# Reading a minibinder's interface with a VLRF1 domain, one edit at a time

The starting design is a 63-residue minibinder that lays its first helix across its target, a VLRF1 release factor domain-containing protein from Chloroflexota. A loop and part of a second helix extend the contact.

Target sequence: MSTKIQIIKQSEIFLNPTDLMKFIHEMSEQFYTEKTVYLAPVEKNASRSITAKISGPVIEKLVEQLDESNTGYMIIRRDMDVSVIIPPFPFSMDAIIEGDDTIMLEDMFDSSFEVGVILIRLGRFAIGVLKGDQLISSKTDTRQMKNRHRAGGSSQRRFERSRERLIRELFDKTCEVTKSLFDPHKSTIKYVFLGGEKHTIGRFLNRCEYLQKSGFDIQSRILSVDIPNNDAIKSIHQEVYKSKLLNYKIVIN

Starting binder sequence: MEKKYLLEQKQEYIAGHLLKLLQDNPDSDPKQAEEMKEAYEAAKKELAKVAAEYSESLEKEEQ

Folding the sequences together gives this model.
């Protein structure tokens, strides 16, 4: 009869760096940490491979059930309690450490590399370059969108063509401003994030040749923003630096 | 049964701690705090269930 390992999610939350580091530290003071495992993202798949296998059967099974992560994982095992951290930026390498370790995570949060941010929803955009929590340049703009049109037939078609033209004009202006703000930082921007509505972002990326040819490391995580205005871009570092924390309990039968 | 009981105590402690972190942060998303509060209540319920099972297990050993 084979041993059955059950891995049961207890919670899933986002934490800023301060709260995340506080949680990790306080749990390490209360409980013994058996192992800390870093898994870098694997573009092709999350078989993870040798590192997950040699981390033991609990961690191997856990990794099998985790969703794919473009930034990787940090896995902290404390007996039958496991924490998984999905970082805001990619881990650079796999590592297995006996006991506590936060070095790779600390290095990530203490880095003051530059990040490009493009917030876009239909009707407006906000674009900025961050260094840590500092907004070093930004631009916002608002475009009026046509109101809902209730006429049918040819009037409806004219409304749709006019609305589509306004959307394309928004995307072209957003792309133009992106180039203006990012070009002075072309060699120093390490990551680019987009925020807004997923479909709108996809359409924008398909249209903006600058970003297509830029070579920027555009992250797949979409930042949450309601209104891309000046307040949003001033505070967006809070969304950029959030980690996802998942907690699991392990039951062995 | 003791190990199972201790695990659920640990889970309740962790959930309570995370809830406090979210509640103490004025920038946290209220929906996230609500979800964590539900997780905390679930952890308390599971602890109560396992505590009753553990207590019952101890009584059977005395017989």
């Amino acid at each position: 009869m084979s041993t059955k390992i059950q891995i049961i999610k207890q919670s899933e939350i986002f934490l800023n760096p301060t709260d995340l580091m506080k949680f990790i530290h306080e749990m390490s003071e209360q409980f013994y940490t058996e192992k800390t495992v870093y898994l870098a993202p694997v573009e092709k798949n999350a078989s993870r491979s040798i590192t997950a296998k040699i981390s033991g059967p609990v961690i191997e099974k856990l990794v099998e059930q985790l969703d794919e992560s473009n930034t990787g994982y940090m896995i902290i095992r404390r007996d039958m309690d496991v924490s998984v951290i999905i970082p805001p930026f990619p881990f650079s390498m796999d590592a297995i450490i006996e006991g506590d370790d936060t070095i790779m995570l600390e290095d990530m949060f203490d880095s003051s590399f530059e990040v490009g941010v493009i917030l876009i929803r239909l009707g407006r955009f906000a674009i900025g370059v961050l260094k840590g929590d500092q907004l070093i340049s930004s631009k916002t703009d608002t475009r009026q969108m046509k109101n809902r049109h209730r006429a049918g037939g040819s009037s409806q078609r004219r409304f749709e063509r006019s609305r589509e033209r306004l959307i394309r004009e928004l995307f072209d202006k957003t792309c133009e401003v992106t180039k203006s703000l990012f070009d002075p930082h072309k060699s120093t921007i390490k990551y680019v994030f987009l925020g807004g509505e997923k479909h709108t972002i996809g359409r924008f990326l398909n249209r903006c040749e600058y970003l297509q040819k830029s070579g920027f490391d555009i992250q797949s995580r979409i930042l949450s923003v309601d209104i891309p205005n000046n307040d949003a871009i001033k505070s967006i570092h809070q969304e950029v630096y959030k980690s996802k924390l998942l907690n699991y309990k392990i039951v062995i039968n | 049964m003791e190990k199972k009981y201790l695990l659920e105590q640990k889970q309740e402690y962790i959930a309570g701690h995370l809830l406090k972190l979210l509640q103490d942060n004025p920038d946290s998303d209220p929906k996230q705090a609500e979800e964590m509060k539900e997780a905390y209540e679930a952890a308390k319920k599971e602890l109560a269930k396992v505590a009753a099972e553990y207590s019952e297990s101890l009584e059977k050993e005395e017989q």

Near the start of helix 1, binder residues Leu7, Glu8 and Lys10 sit by the target's Arg78 to Asp81 segment and its Lys249. Further along, binder residues Tyr13, Ile14, His17, Leu18 and Leu21 cover a target helix bearing Phe23, Glu26 and Met27. The binder's Leu22, Gln32 and Met36 rest on a target strand around Ile13.

All structures and outcomes here are unverified predictions from a structural model, not measurements. Each trial edits the working design, meaning the best binder so far.

## Trial 1: Glutamine in place of Tyr13

True or false: with glutamine in place of Tyr13, the binder holds the target less tightly than the working design does?

Prediction: False; binding is roughly equal.

The tyrosine, on helix 1, lies against the target's Met27, Gln30 and Phe31, whereas glutamine only grazes the last two. The ring apparently contributes less than its contacts suggest. With nothing gained, Tyr13 stays.

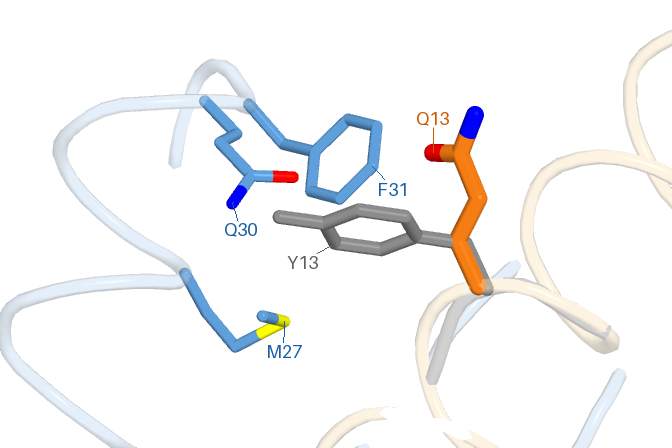
Glutamine (orange) in place of Tyr13 (gray), with target residues Met27, Gln30 and Phe31 in blue. Throughout, dashed lines are the polar contacts of just the one model drawn; a bond that most other predictions lack is treated as absent in the text.

## Trial 2: Tryptophan in place of Lys10

Does tryptophan in place of Lys10 damage binding to the target?

Prediction: It does; binding suffers badly.

This helix 1 lysine rests against the target's Phe31 and Asp81 and hydrogen-bonds to the backbone of its Arg78. Tryptophan cannot be placed with any certainty. A rigid, bulky ring may fit poorly where a flexible, positive chain meets an acidic patch. The edit is dropped.

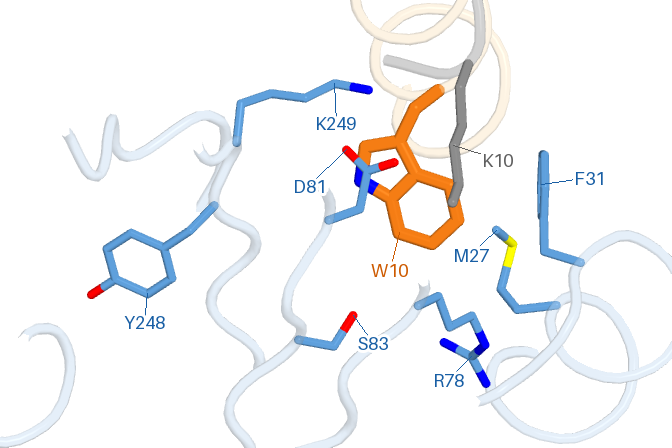
Tryptophan in place of Lys10, with target residues including Phe31, Arg78 and Asp81.

## Trial 3: Arginine in place of Tyr13

Does the variant with arginine in place of Tyr13 bind more tightly than the working design?

Prediction: No, binding is essentially unchanged.

Arginine gives up the tyrosine's packing and keeps only a faint contact with target Phe31. As with glutamine, this position seems to tolerate a flexible polar side chain. Tyr13 remains.

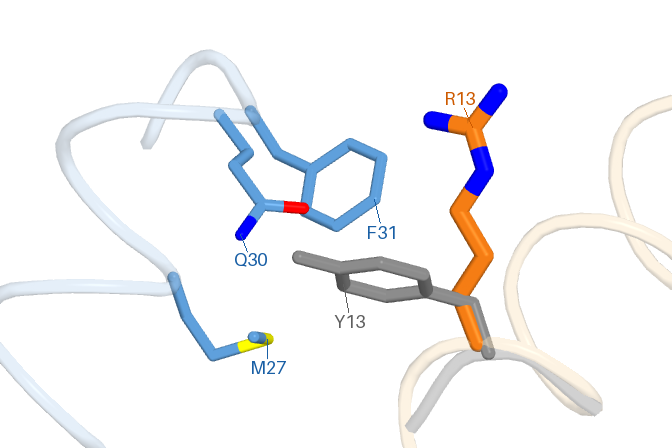
Arginine in place of Tyr13, beside target Met27, Gln30 and Phe31.

## Trial 4: Arginine in place of Lys3

Is binding worse or better with arginine in place of Lys3?

Prediction: Better.

At the start of helix 1, the lysine makes no lasting contact with the target. Arginine forms a salt bridge with Asp79 in a target loop. The charge is the same, so the gain plausibly comes from arginine's longer reach and its guanidinium group, which pairs well with a carboxylate. Arg3 joins the working design.

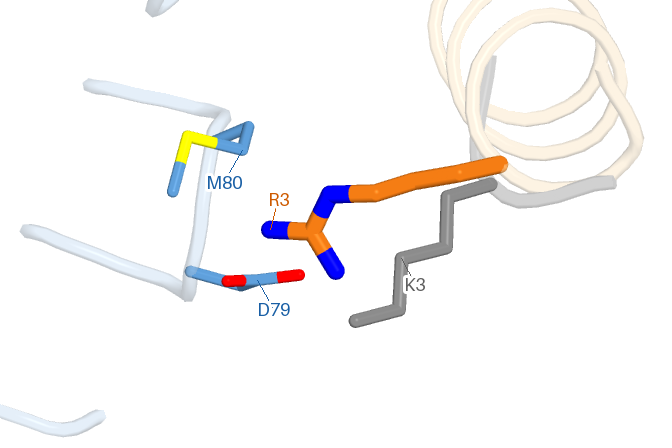
Arginine in place of Lys3, with target Asp79 and Met80.

## Trial 5: Isoleucine in place of Leu22

Does isoleucine in place of Leu22 favour binding or disfavour it?

Prediction: It disfavours binding.

Both side chains press against target Ile13 from the far end of helix 1, so the contacts do not explain the loss. Isoleucine branches closer to the backbone, which might suit the helix or the local fit less well. Leu22 stays.

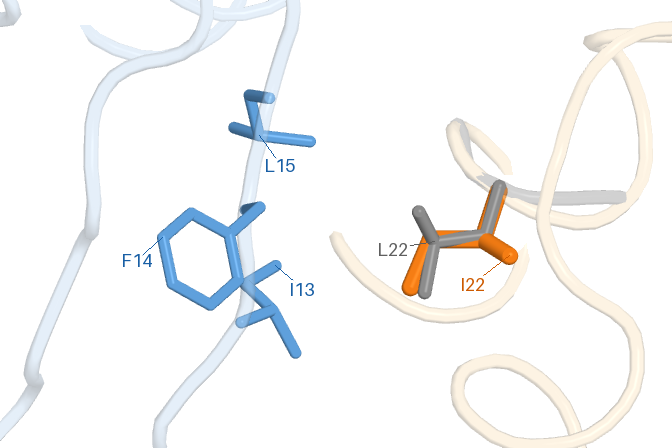
Isoleucine in place of Leu22, with target Ile13, Phe14 and Leu15.

## Trial 6: Histidine in place of Asn25

What happens to binding when the binder carries histidine in place of Asn25?

Prediction: Binding probably deteriorates.

From the loop after helix 1, the asparagine hydrogen-bonds to target Asp19. Histidine bonds to target Asn16 instead, and this neutral partner may be a poor exchange for a charged one. Asn25 is retained.

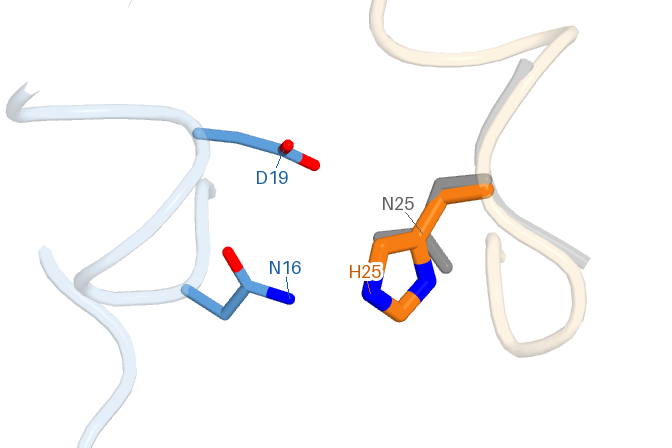
Histidine in place of Asn25, near target Asn16 and Asp19.

## Trial 7: Leucine in place of Gln32

True or false: the variant with leucine in place of Gln32 binds less tightly than the working design?

Prediction: True, it binds far less tightly.

The glutamine, on helix 2, lies against the target's Ile13 and Phe14 and hydrogen-bonds to the Phe14 backbone. Leucine has no polar group to offer and keeps only the Ile13 contact.

Helix 1 is affected too. Binder Leu21 gains target Asp19, but binder Tyr13 loses target Met27, and binder Leu18 loses target Ile13 and Leu245. The backbone hydrogen bond may therefore help seat the whole binder. Gln32 stays.

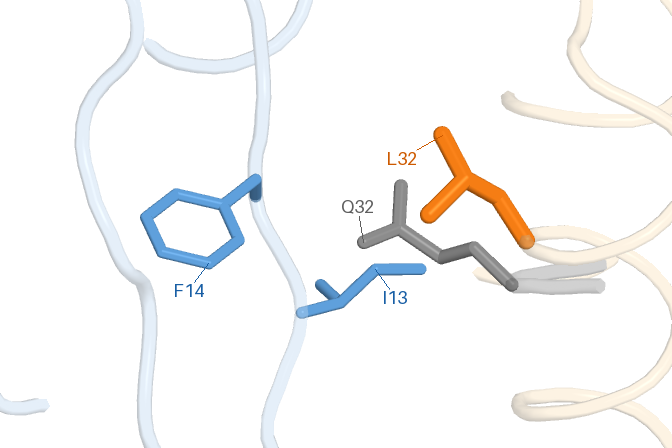
Leucine in place of Gln32, with target Ile13 and Phe14.

## Trial 8: Leucine in place of Ala39

Would you expect leucine in place of Ala39 to damage binding?

Prediction: It doesn't; binding is stable.

This helix 2 alanine only brushes target Gln10, while the larger leucine settles against target Ser11. Meanwhile, binder Leu18 loses target Leu245 and binder Met36 loses target Ile13, so gains and losses may cancel. The edit is not carried forward.

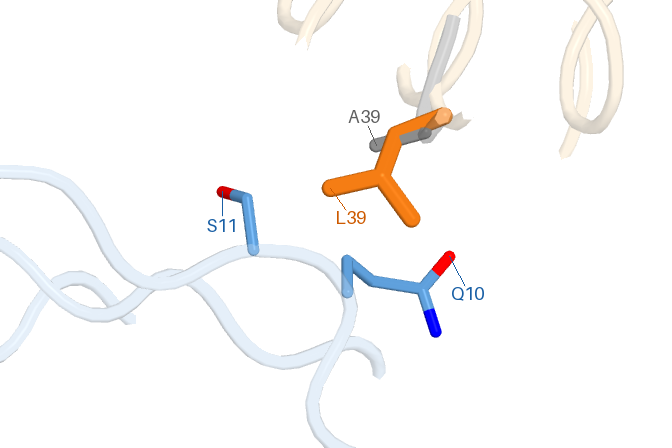
Leucine in place of Ala39, beside target Gln10 and Ser11.

## Trial 9: Valine in place of Leu22

With valine in place of Leu22, does the binder hold the target more tightly than the working design does?

Prediction: No; binding is weaker.

Valine still reaches target Ile13, but binder Leu18 loses its own contact with that residue. Like isoleucine, valine branches next to the backbone, which suggests that shape matters here as well as hydrophobicity. Leu22 is kept.

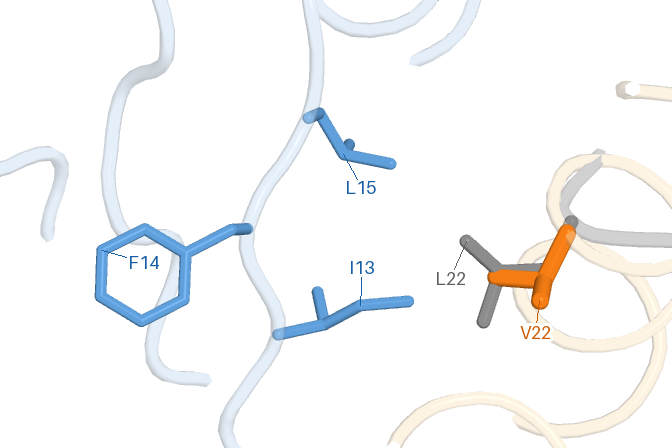
Valine in place of Leu22, with target Ile13, Phe14 and Leu15.

## Trial 10: Tyrosine in place of Leu21

Is binding to the target worse or better with tyrosine in place of Leu21?

Prediction: Much worse.

Tyrosine keeps this helix 1 position against the target's Lys22 and Phe23 and adds a hydrogen bond to its Glu26. Binder Asp27 also gains a hydrogen bond to target Gln238. However, binder Ile14 and His17 lose their packing against target Asp81 and Glu26 respectively, and binder Asn25 loses its bond to target Asp19. The larger ring seems to unsettle more than its new bond repays. Leu21 stays.

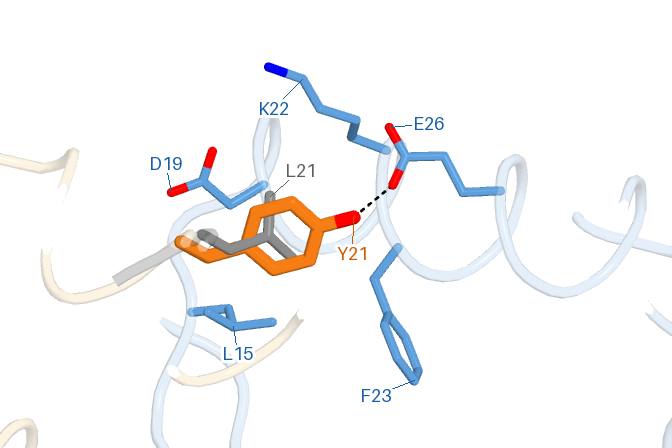
Tyrosine in place of Leu21, with target residues including Asp19, Lys22, Phe23 and Glu26.

## Trial 11: Asparagine in place of Leu22

Does asparagine in place of Leu22 favour binding or disfavour it?

Prediction: It strongly disfavours binding.

Where leucine sits against target Ile13, asparagine scarcely makes contact. Binder Asp27 gains a hydrogen bond to target Gln238, but binder Ile14 loses target Asp81 and binder Met36 loses target Ser11. A polar amide is a poor partner for a hydrocarbon side chain, which may be why it fares worse than isoleucine or valine. The edit is dropped.

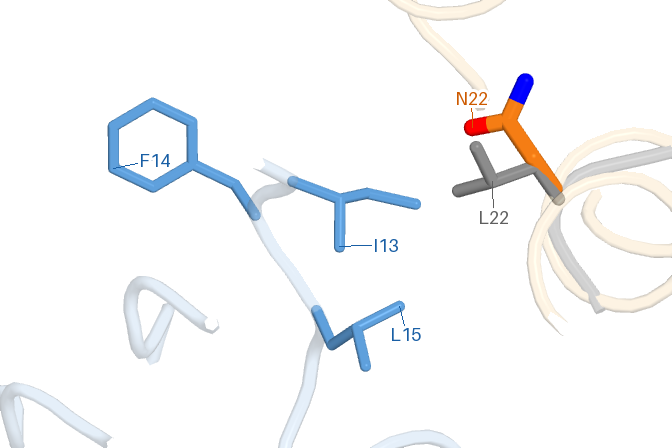
Asparagine in place of Leu22, with target Ile13, Phe14 and Leu15.

## Trial 12: Serine in place of Asn25

What happens to binding when the binder carries serine in place of Asn25?

Prediction: Binding probably stays level.

Serine's hydroxyl preserves the hydrogen bond to target Asp19, and binder Met36 loses target Ile13 at no evident cost. Set beside the histidine result, this suggests that the loop position needs a small side chain able to bond to that aspartate. The working design keeps Asn25.

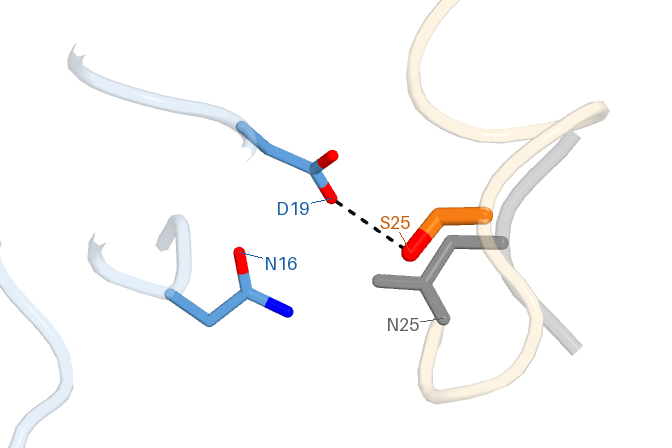
Serine in place of Asn25, near target Asn16 and Asp19.

## Trial 13: Arginine in place of Lys10

True or false: the variant with arginine in place of Lys10 binds less tightly than the working design?

Prediction: False; it binds more tightly.

Arginine retains the lysine's packing against target Phe31 and Asp81 and adds target Met80. It trades the backbone hydrogen bond to target Arg78 for salt bridges with target Asp79 and Asp81. Elsewhere, binder Arg3 comes to rest on target Met80, while binder Met36 loses target Ile13. The broad guanidinium group's ability to engage both aspartates probably drives the gain. Arg10 joins Arg3 in the working design.

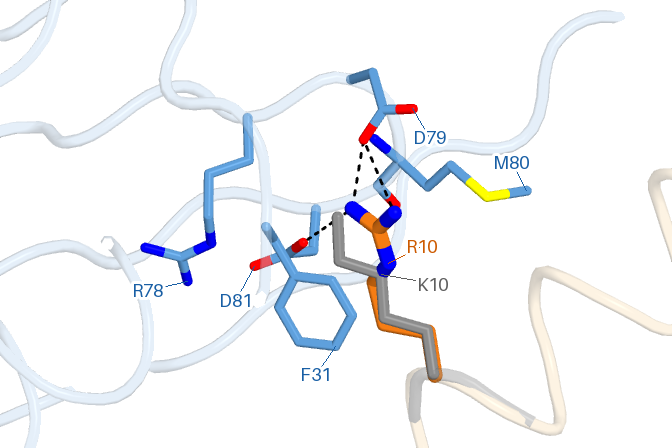
Arginine in place of Lys10, with target Phe31 and Arg78 through Asp81.

## Trial 14: Glutamine in place of Arg10

Does glutamine in place of Arg10 harm binding?

Prediction: It does; binding suffers.

Glutamine makes the contacts the original lysine made, with target Phe31, Asp81 and the Arg78 backbone, but forfeits the salt bridges and the contact with target Met80. Binder Gln11 gains a hydrogen bond to target Asp81 and loses its packing against target Gln10. Neutral hydrogen bonds apparently cannot replace charge pairing here. Arg10 stays.

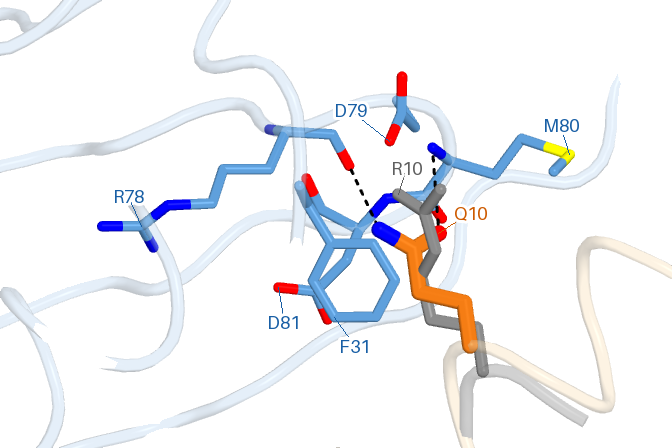
Glutamine in place of Arg10, with target Phe31 and Arg78 through Asp81.

## Trial 15: Glutamine in place of Met36

Does the variant with glutamine in place of Met36 bind more tightly than the working design?

Prediction: No; binding is far weaker.

The methionine, on helix 2, lies against target Ser11. Glutamine is similar in length but polar, and it only skims the target's Ser11 and Ile13. Losing nonpolar packing may be the cause, though so modest a change in contacts does not fully explain so large a drop. Met36 is kept.

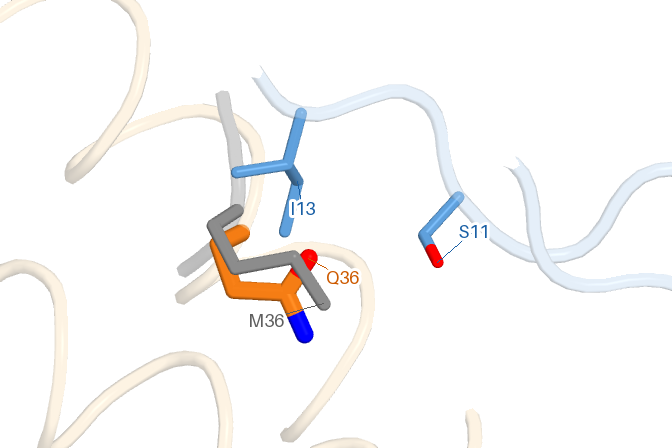
Glutamine in place of Met36, beside target Ser11 and Ile13.

## Trial 16: Phenylalanine in place of His17

Is binding worse or better with phenylalanine in place of His17?

Prediction: Better.

This helix 1 histidine rests on the target's Phe23, Glu26 and Met27 and hydrogen-bonds to Glu26. Phenylalanine cannot make that bond, but it keeps the packing and extends it to target Lys22. Binder Tyr13 now hydrogen-bonds to target Glu26, while binder Ile14 gains target Met27 and binder Leu21 gains target Asp19. A nonpolar ring likely suits this patch, especially with a neighbour satisfying the glutamate. Phe17 is carried forward.

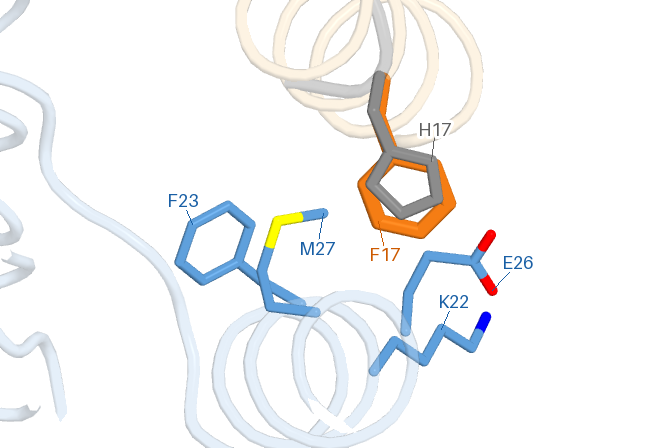
Phenylalanine in place of His17, with target Lys22, Phe23, Glu26 and Met27.

## The resulting design

The best design carries arginine in place of Lys3, arginine in place of Lys10 and phenylalanine in place of His17. It is predicted to bind far better than the starting design, and its interface is modelled with confidence.

Final binder sequence: MERKYLLEQRQEYIAGFLLKLLQDNPDSDPKQAEEMKEAYEAAKKELAKVAAEYSESLEKEEQ

In this model, binder Arg3 rests on target Met80, but its earlier salt bridge no longer appears; it is binder Arg10 that pairs with target Asp79. In the binder's loop, Asp27 hydrogen-bonds to target Gln238.

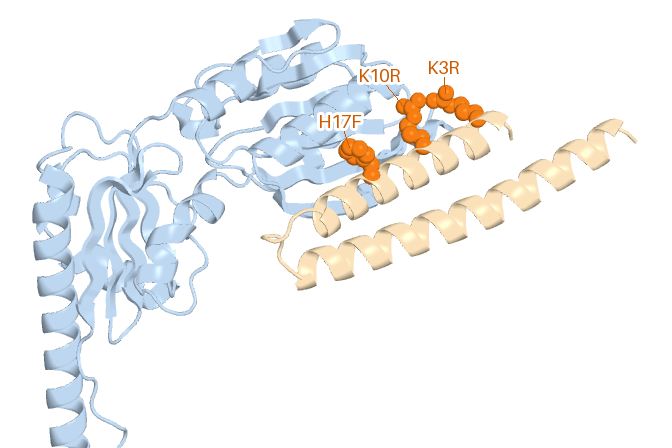
The whole final complex, with the target pale blue, the binder pale orange and the side chains that differ from the start as orange spheres.

## What this target wants from a binder

The predictions favour arginine at binder positions 3 and 10, facing the target's Asp79, Met80 and Asp81. Against the target helix around Phe23 and Met27, they favour a nonpolar face, with phenylalanine at 17 and leucine at 21. Binder Ile14 and Leu18 complete that face, although neither is tested by an edit.

Along the target strand, the predictions favour leucine at binder position 22, methionine at 36 and a glutamine at 32 that can hydrogen-bond to the backbone. Loop position 25 does best with asparagine or serine bonded to target Asp19. Binder positions 13 and 39 tolerate the substitutions tried, although Tyr13 is tested only before it gains its bond to target Glu26.

The binder choices predicted to weaken binding are tryptophan or glutamine at 10, tyrosine at 21, a beta-branched or polar side chain at 22, histidine at 25, leucine at 32 and glutamine at 36. More broadly, the predictions favour new contacts that leave the rest of the interface largely intact.